Researcher: The target is SsrA-binding protein, with this sequence: MKPYAENRKARHEYELLETFEGGLVLTGAEVKSIREGGARLDGAFVKPLGDHLALIGAHIRPYSKMADREGYDPERTRTVLVSKKELRQIRAKIQQKGLTLVPVSFYPVARRIKVSFALARGKKAHDKRESLKERDIMRQARREEE

The starting minibinder is: QRVLSRAELLAIGRRLYRLYRAGKVDPDDPPADENGVQLEEPDPEDDTYVVQDLNVGNAPPVWFTAAELAQ

In silico complex, binder last:
Amino acid sequence: MKPYAENRKARHEYELLETFEGGLVLTGAEVKSIREGGARLDGAFVKPLGDHLALIGAHIRPYSKMADREGYDPERTRTVLVSKKELRQIRAKIQQKGLTLVPVSFYPVARRIKVSFALARGKKAHDKRESLKERDIMRQARREEE
Amino acid sequence: QRVLSRAELLAIGRRLYRLYRAGKVDPDDPPADENGVQLEEPDPEDDTYVVQDLNVGNAPPVWFTAAELAQ
């Protein structure tokens, strides 16, 4: 199986402790873009939001044959789908300090695109700017009132 | 533009579910209504579905069972 996108930054900057697979809620244009190589995962992360997981900061460029690109947001927050049991396990695990969830790859499973994501620990006290960017993205992804 | 209620999403989800079950689903064109409300089946073995309004930036996904959608 050949991935549509890989997060090379994640493998370099994090110790990947445990890997999970999730579904994605994607528009048809996003599916087509991913299949033609239009997705980038560098700098993206996964976070629990309410009763689901969110993929934040992933970039999916407009599909090359997209007729109307107005209003298209390549970095919209996207839903990652896991079972309720798996969500509970993930929530419990990320309560440990220093742990985060990072997307690893997009890849095909049957007729669908799945995301591999990992429980991860930073290898270094690297770049505070990256951590600040994550917080800014998380604030933008959250509604003021949910 | 507003966040749709669970009841509103269920009504749309039921229409999309009929199309999905008719077997005309293209993986590159998932079932969605005119306003960007989309139906997803995360796991064919699980008989649950997600309905989400993708045209409202922070609209949450909502889960429904196949039994709810088939009514």

Modeller: All structures and binding effects here are computed, so confirming them would take experiments.

Researcher: What does P61L do, in a binder loop?

Modeller: It is predicted to impair binding severely. Binder Pro61 rests against target His52 and Thr79, whereas the leucine mutant has no reliable bound position. Leucine is also nonpolar, so the loss may reflect proline's compact shape or its restraint on the backbone.

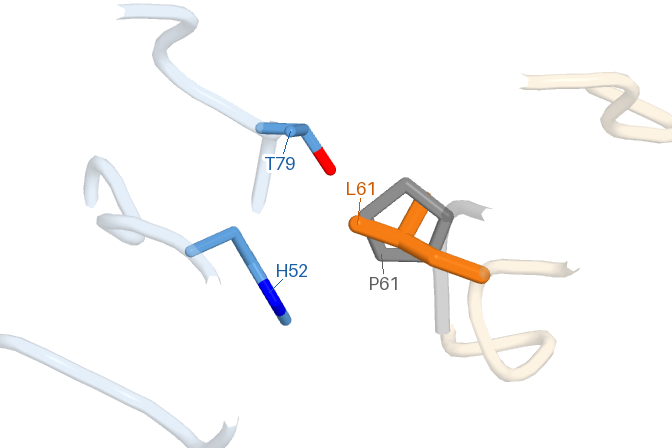
P61L is shown with the old side chain in gray, the new one in orange, and target His52 and Thr79 in blue. In every panel, a dashed line is a polar contact in that particular model; only those that persist from model to model count as bonds in the text.

Researcher: And N58A, a few residues away?

Modeller: That edit is computed to be strongly unfavorable. Binder Asn58 only grazes target Ala141, yet with alanine the complex becomes uncertain. So faint a contact doesn't explain the result, though the amide might help shape the binder's loop.

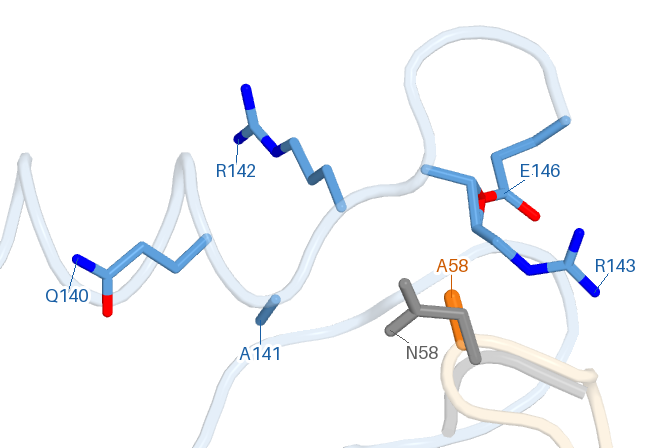
N58A is overlaid on the baseline pose near target Gln140, Ala141 and Arg142.

Researcher: How does W63N fare, on the third strand?

Modeller: It is computed to be highly unfavorable. Binder Trp63 lies against target His52 and Leu81, and the mutant cannot be placed with confidence. A small, polar asparagine probably cannot cover that surface as the broad indole ring does.

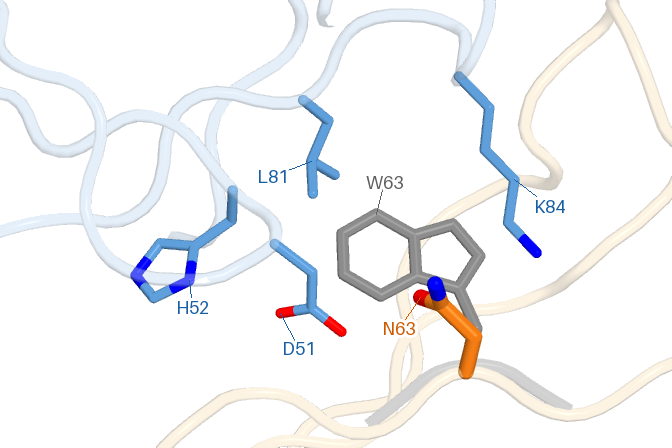
W63N is overlaid on the baseline pose beside target His52 and Leu81.

Researcher: What about reversing a first-strand charge with E40R?

Modeller: The reversal is predicted to impair binding. Binder Glu40 touches target Val25 and forms a salt bridge with target Arg112. No dependable arrangement emerges for the mutant, plausibly because an attractive pair becomes two positive charges that repel.

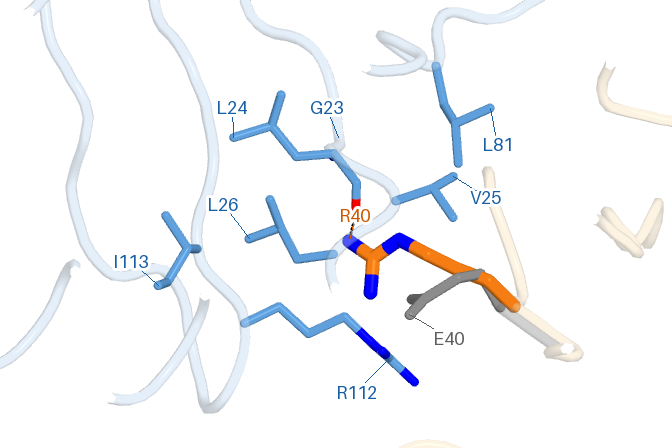
E40R appears with target Val25, Leu81 and Arg112.

Researcher: What happens with V50Y, on the second strand?

Modeller: Tyrosine there is computed to be very unfavorable. Binder Val50 makes a nonpolar contact with target Leu81, while the mutant's placement is unresolved. The much larger ring may not fit the space that valine occupies.

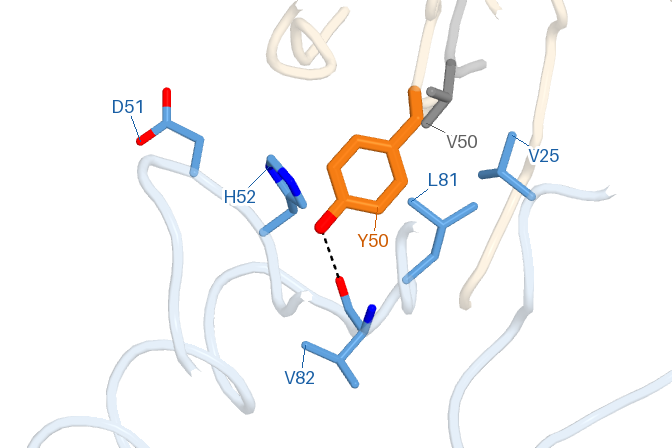
V50Y is drawn with target Val25, His52 and Leu81.

Researcher: And Q52M, on the same strand?

Modeller: This edit is predicted to impair binding greatly. Binder Gln52 makes a hydrogen bond to target Thr79, and the mutant finds no convincing fit. Methionine has similar reach but lacks the amide, which suggests that this spot needs a polar partner.

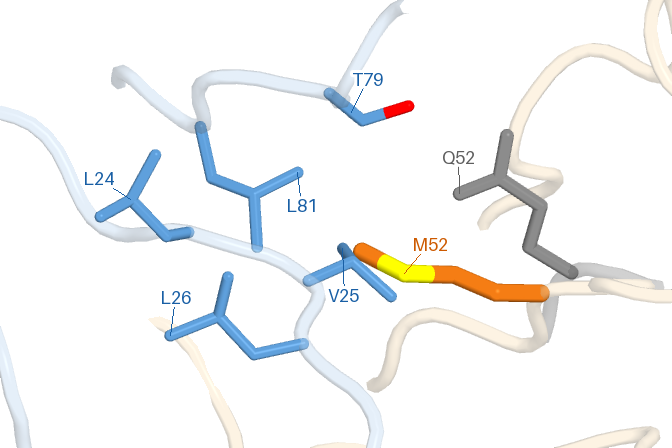
Q52M is superimposed on the baseline pose near target Thr79 and Leu81.

Researcher: What does L54K do in the loop that follows?

Modeller: It is computed to be strongly unfavorable. Binder Leu54 nestles against target Val25 and Thr27; with lysine, the binding geometry is uncertain. Burying a charge against these uncharged side chains would probably cost hydration with little in return.

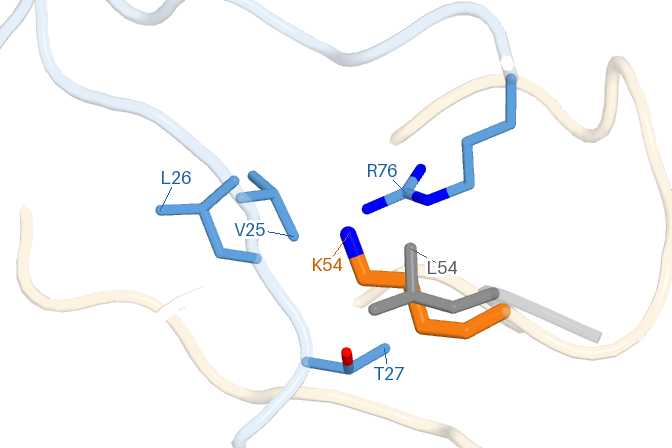
L54K is laid over the baseline pose beside target Val25 and Thr27.

Researcher: How about Q38Y, on the first strand?

Modeller: The swap is predicted to impair binding. Binder Gln38 hydrogen-bonds to the backbone of target Leu26, and the mutant yields no trustworthy complex. A backbone partner demands a particular distance and angle, which a stiff tyrosine may be unable to match.

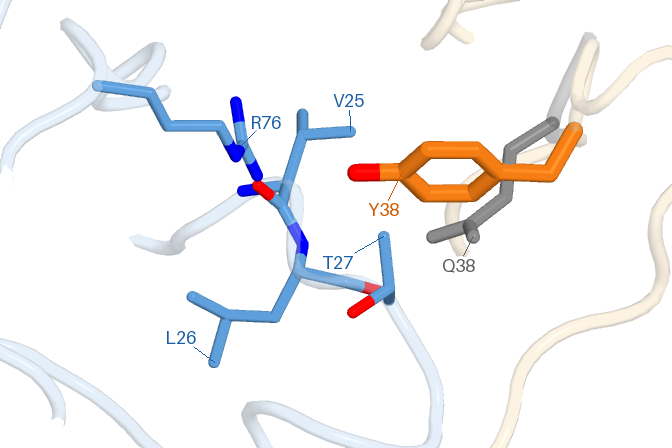
Q38Y is overlaid on the baseline pose near target Val25, Leu26 and Thr27.

Researcher: What if position 61 takes a small residue, with P61S?

Modeller: Serine is computed to be highly unfavorable. Proline's fit against target His52 and Thr79 again gives way to an uncertain placement. Since a small residue also fares poorly, bulk alone is an unlikely explanation, and the ring itself seems to matter. The baseline is still the starting design.

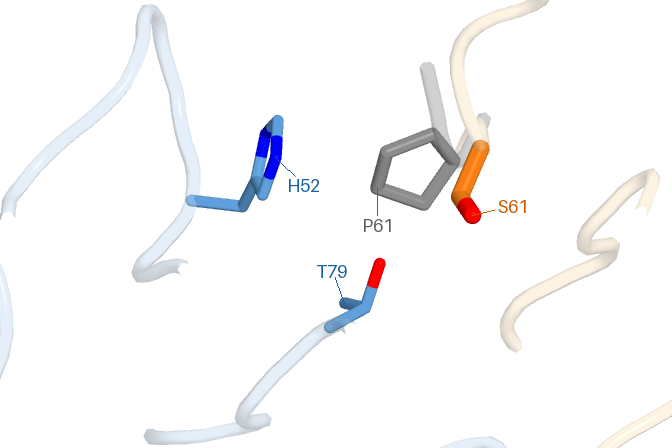
P61S is superimposed on the baseline pose beside target His52 and Thr79.

Researcher: What about P42A, on the first strand?

Modeller: It is predicted to improve binding, and this mutant becomes the baseline. Binder Pro42 sits against target Leu81 and makes a backbone hydrogen bond to target Lys114, whereas alanine only brushes Leu81. Elsewhere, binder Glu40 replaces binder Val50 in contacting that leucine, and binder Asp26 gains a salt bridge to target Arg111. Because the local contacts diminish, the benefit may come from a less constrained strand letting the binder settle differently.

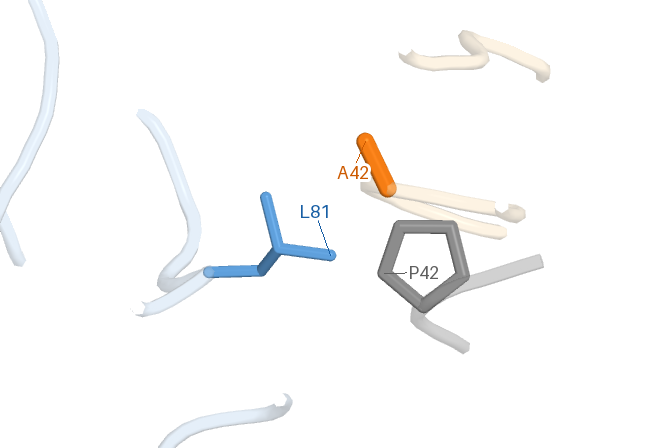
P42A is shown next to target Leu81.

Researcher: With Ala42 in place, what does the loop edit P27Q do?

Modeller: It is computed to be strongly favorable, and joins P42A in the baseline. Binder Pro27 leans on target Arg111. Glutamine instead lies against target Val31 and Arg112 and hydrogen-bonds to the backbone of target Ile113, which proline's side chain cannot do. Binder Asp26 also gains a salt bridge to target Arg35, and binder Asp28 picks up a contact with target Val31, seen in the starting design too, although binder Glu40 leaves target Leu81. The amide plausibly anchors this acidic loop beside the target's basic helix.

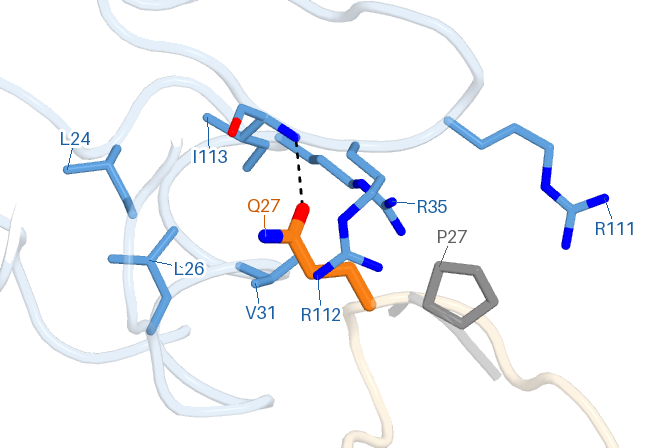
P27Q appears with target Val31, Arg35, Arg111, Arg112 and Ile113.

Researcher: And D29H, in that same loop?

Modeller: Histidine is predicted to impair binding. Binder Asp29 scarcely reaches target Gly28, and histidine only skims target Lys32. However, binder Asp26 loses its bridge to target Arg35, and binder Asp28 its contact with target Val31. The cost may therefore be indirect, through the loop's shape or its reduced negative charge.

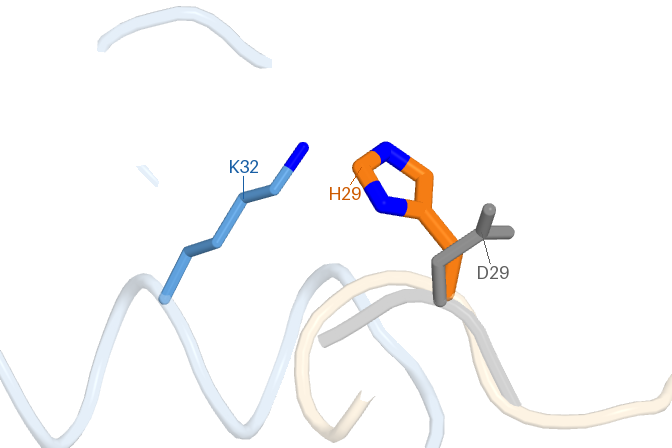
D29H is drawn beside target Lys32.

Researcher: What comes of D28Q, next door?

Modeller: That edit is computed to be unfavorable. Both side chains contact target Val31 and Lys32, but aspartate's salt bridge to target Arg35 becomes a hydrogen bond from a neutral amide. With the other contacts preserved, the missing charge is the likely cause.

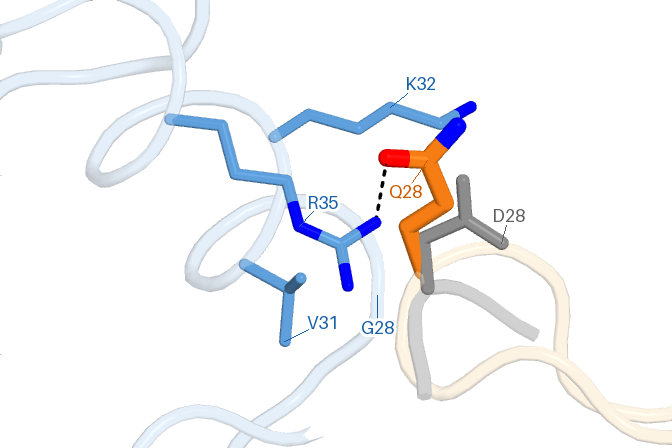
D28Q is shown with target Val31, Lys32 and Arg35.

Researcher: Back on the first strand, how does A42F compare?

Modeller: It is predicted to impair binding sharply. Where binder Ala42 hardly meets target Leu81, phenylalanine spreads across target Leu81, Val82 and Ser83. Yet binder Asp26 loses its bridge to target Arg35, and binder Glu40 comes off target Val25. The ring may make its local contacts by displacing the binder from more valuable ones.

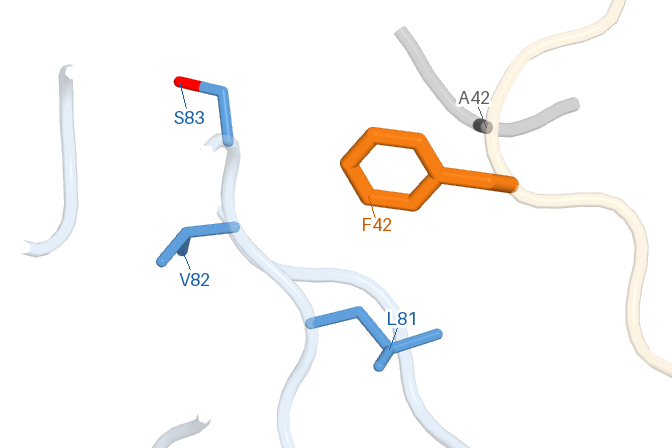
A42F appears with target Leu81, Val82 and Ser83.

Researcher: What about D28E?

Modeller: Predicted binding is essentially unchanged, so the baseline keeps Asp28. Glutamate retains the contacts with target Val31 and Lys32 and the salt bridge to target Arg35, and also lies along that arginine. Alongside D28Q, this suggests that charge matters more than length here.

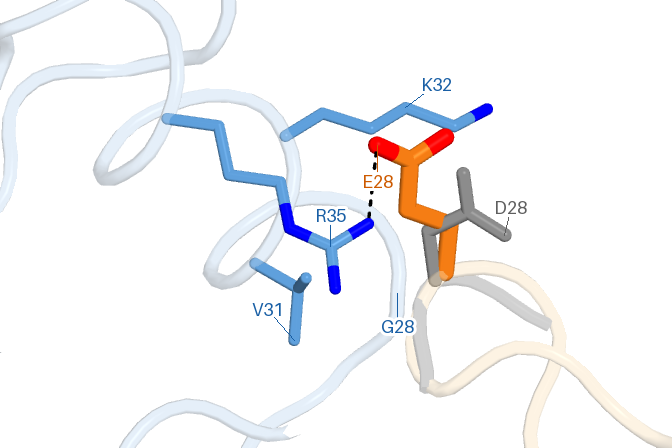
D28E is drawn with target Val31, Lys32 and Arg35.

Researcher: What does D46Q do, in another loop?

Modeller: It is computed to be very unfavorable. Neither binder Asp46 nor the glutamine has a persistent contact with the target, so the contacts offer no explanation. An effect on the binder's fold or overall charge is possible, but speculative.

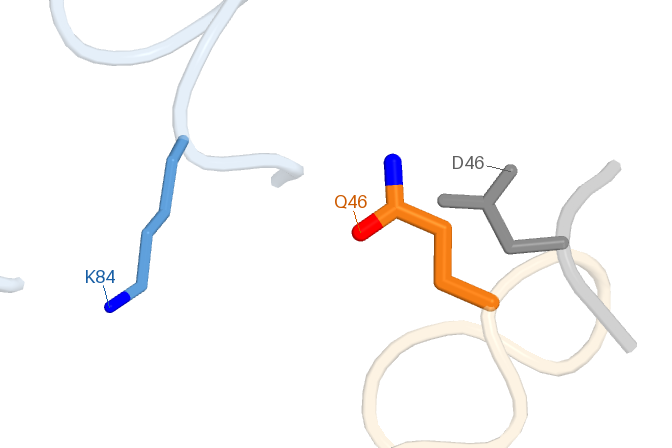
D46Q is shown with target Lys84.

Researcher: And an acidic residue at position 61, with P61E?

Modeller: Glutamate is predicted to impair binding severely. Binder Pro61 still meets target His52 and Thr79 in the baseline, while this mutant has no reliable placement. Nonpolar, small polar and charged replacements all fare alike, pointing to proline's shape or rigidity.

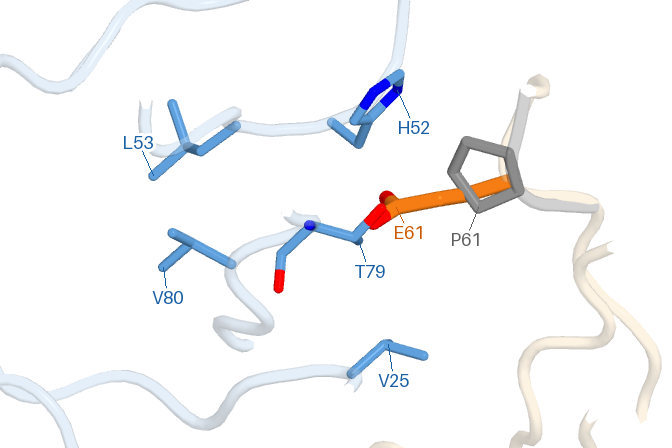
P61E is overlaid on the baseline pose near target His52 and Thr79.

Researcher: Which design comes out best overall?

Modeller: The one carrying P42A/P27Q, which together are predicted to improve binding greatly over the start, with a confidently modelled interface. Its sequence is: QRVLSRAELLAIGRRLYRLYRAGKVDQDDPPADENGVQLEEADPEDDTYVVQDLNVGNAPPVWFTAAELAQ

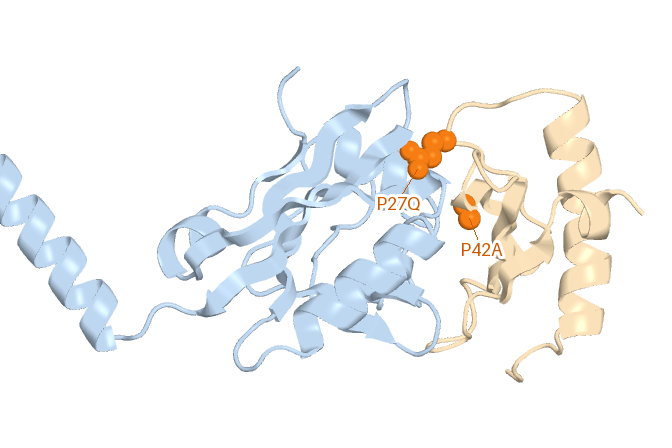
The whole final complex shows the target in pale blue and the binder in pale orange, with the P42A/P27Q side chains as orange spheres.

Researcher: So what does this target want from a binder?

Modeller: The predictions favor acidic side chains facing its arginines: binder Asp26 and either aspartate or glutamate at 28 for target Arg35, and binder Glu40 for target Arg112. They also favor glutamines at binder positions 27, 38 and 52, hydrogen-bonding respectively to the target's Ile113 backbone, Leu26 backbone and Thr79. Nonpolar contact comes from binder Leu54 on target Val25 and Thr27, binder Pro61 on target His52 and Thr79, and binder Trp63 on target Leu81. At binder position 42, alanine is preferred to proline or phenylalanine.

The predictions argue against neutralizing binder position 28, placing positive charge at 40 or 54, adding aromatic bulk at 38, 42 or 50, and giving up the rings at 61 and 63. They also favor keeping binder Asp29, Asp46 and Asn58, even though these make little or no contact with the target.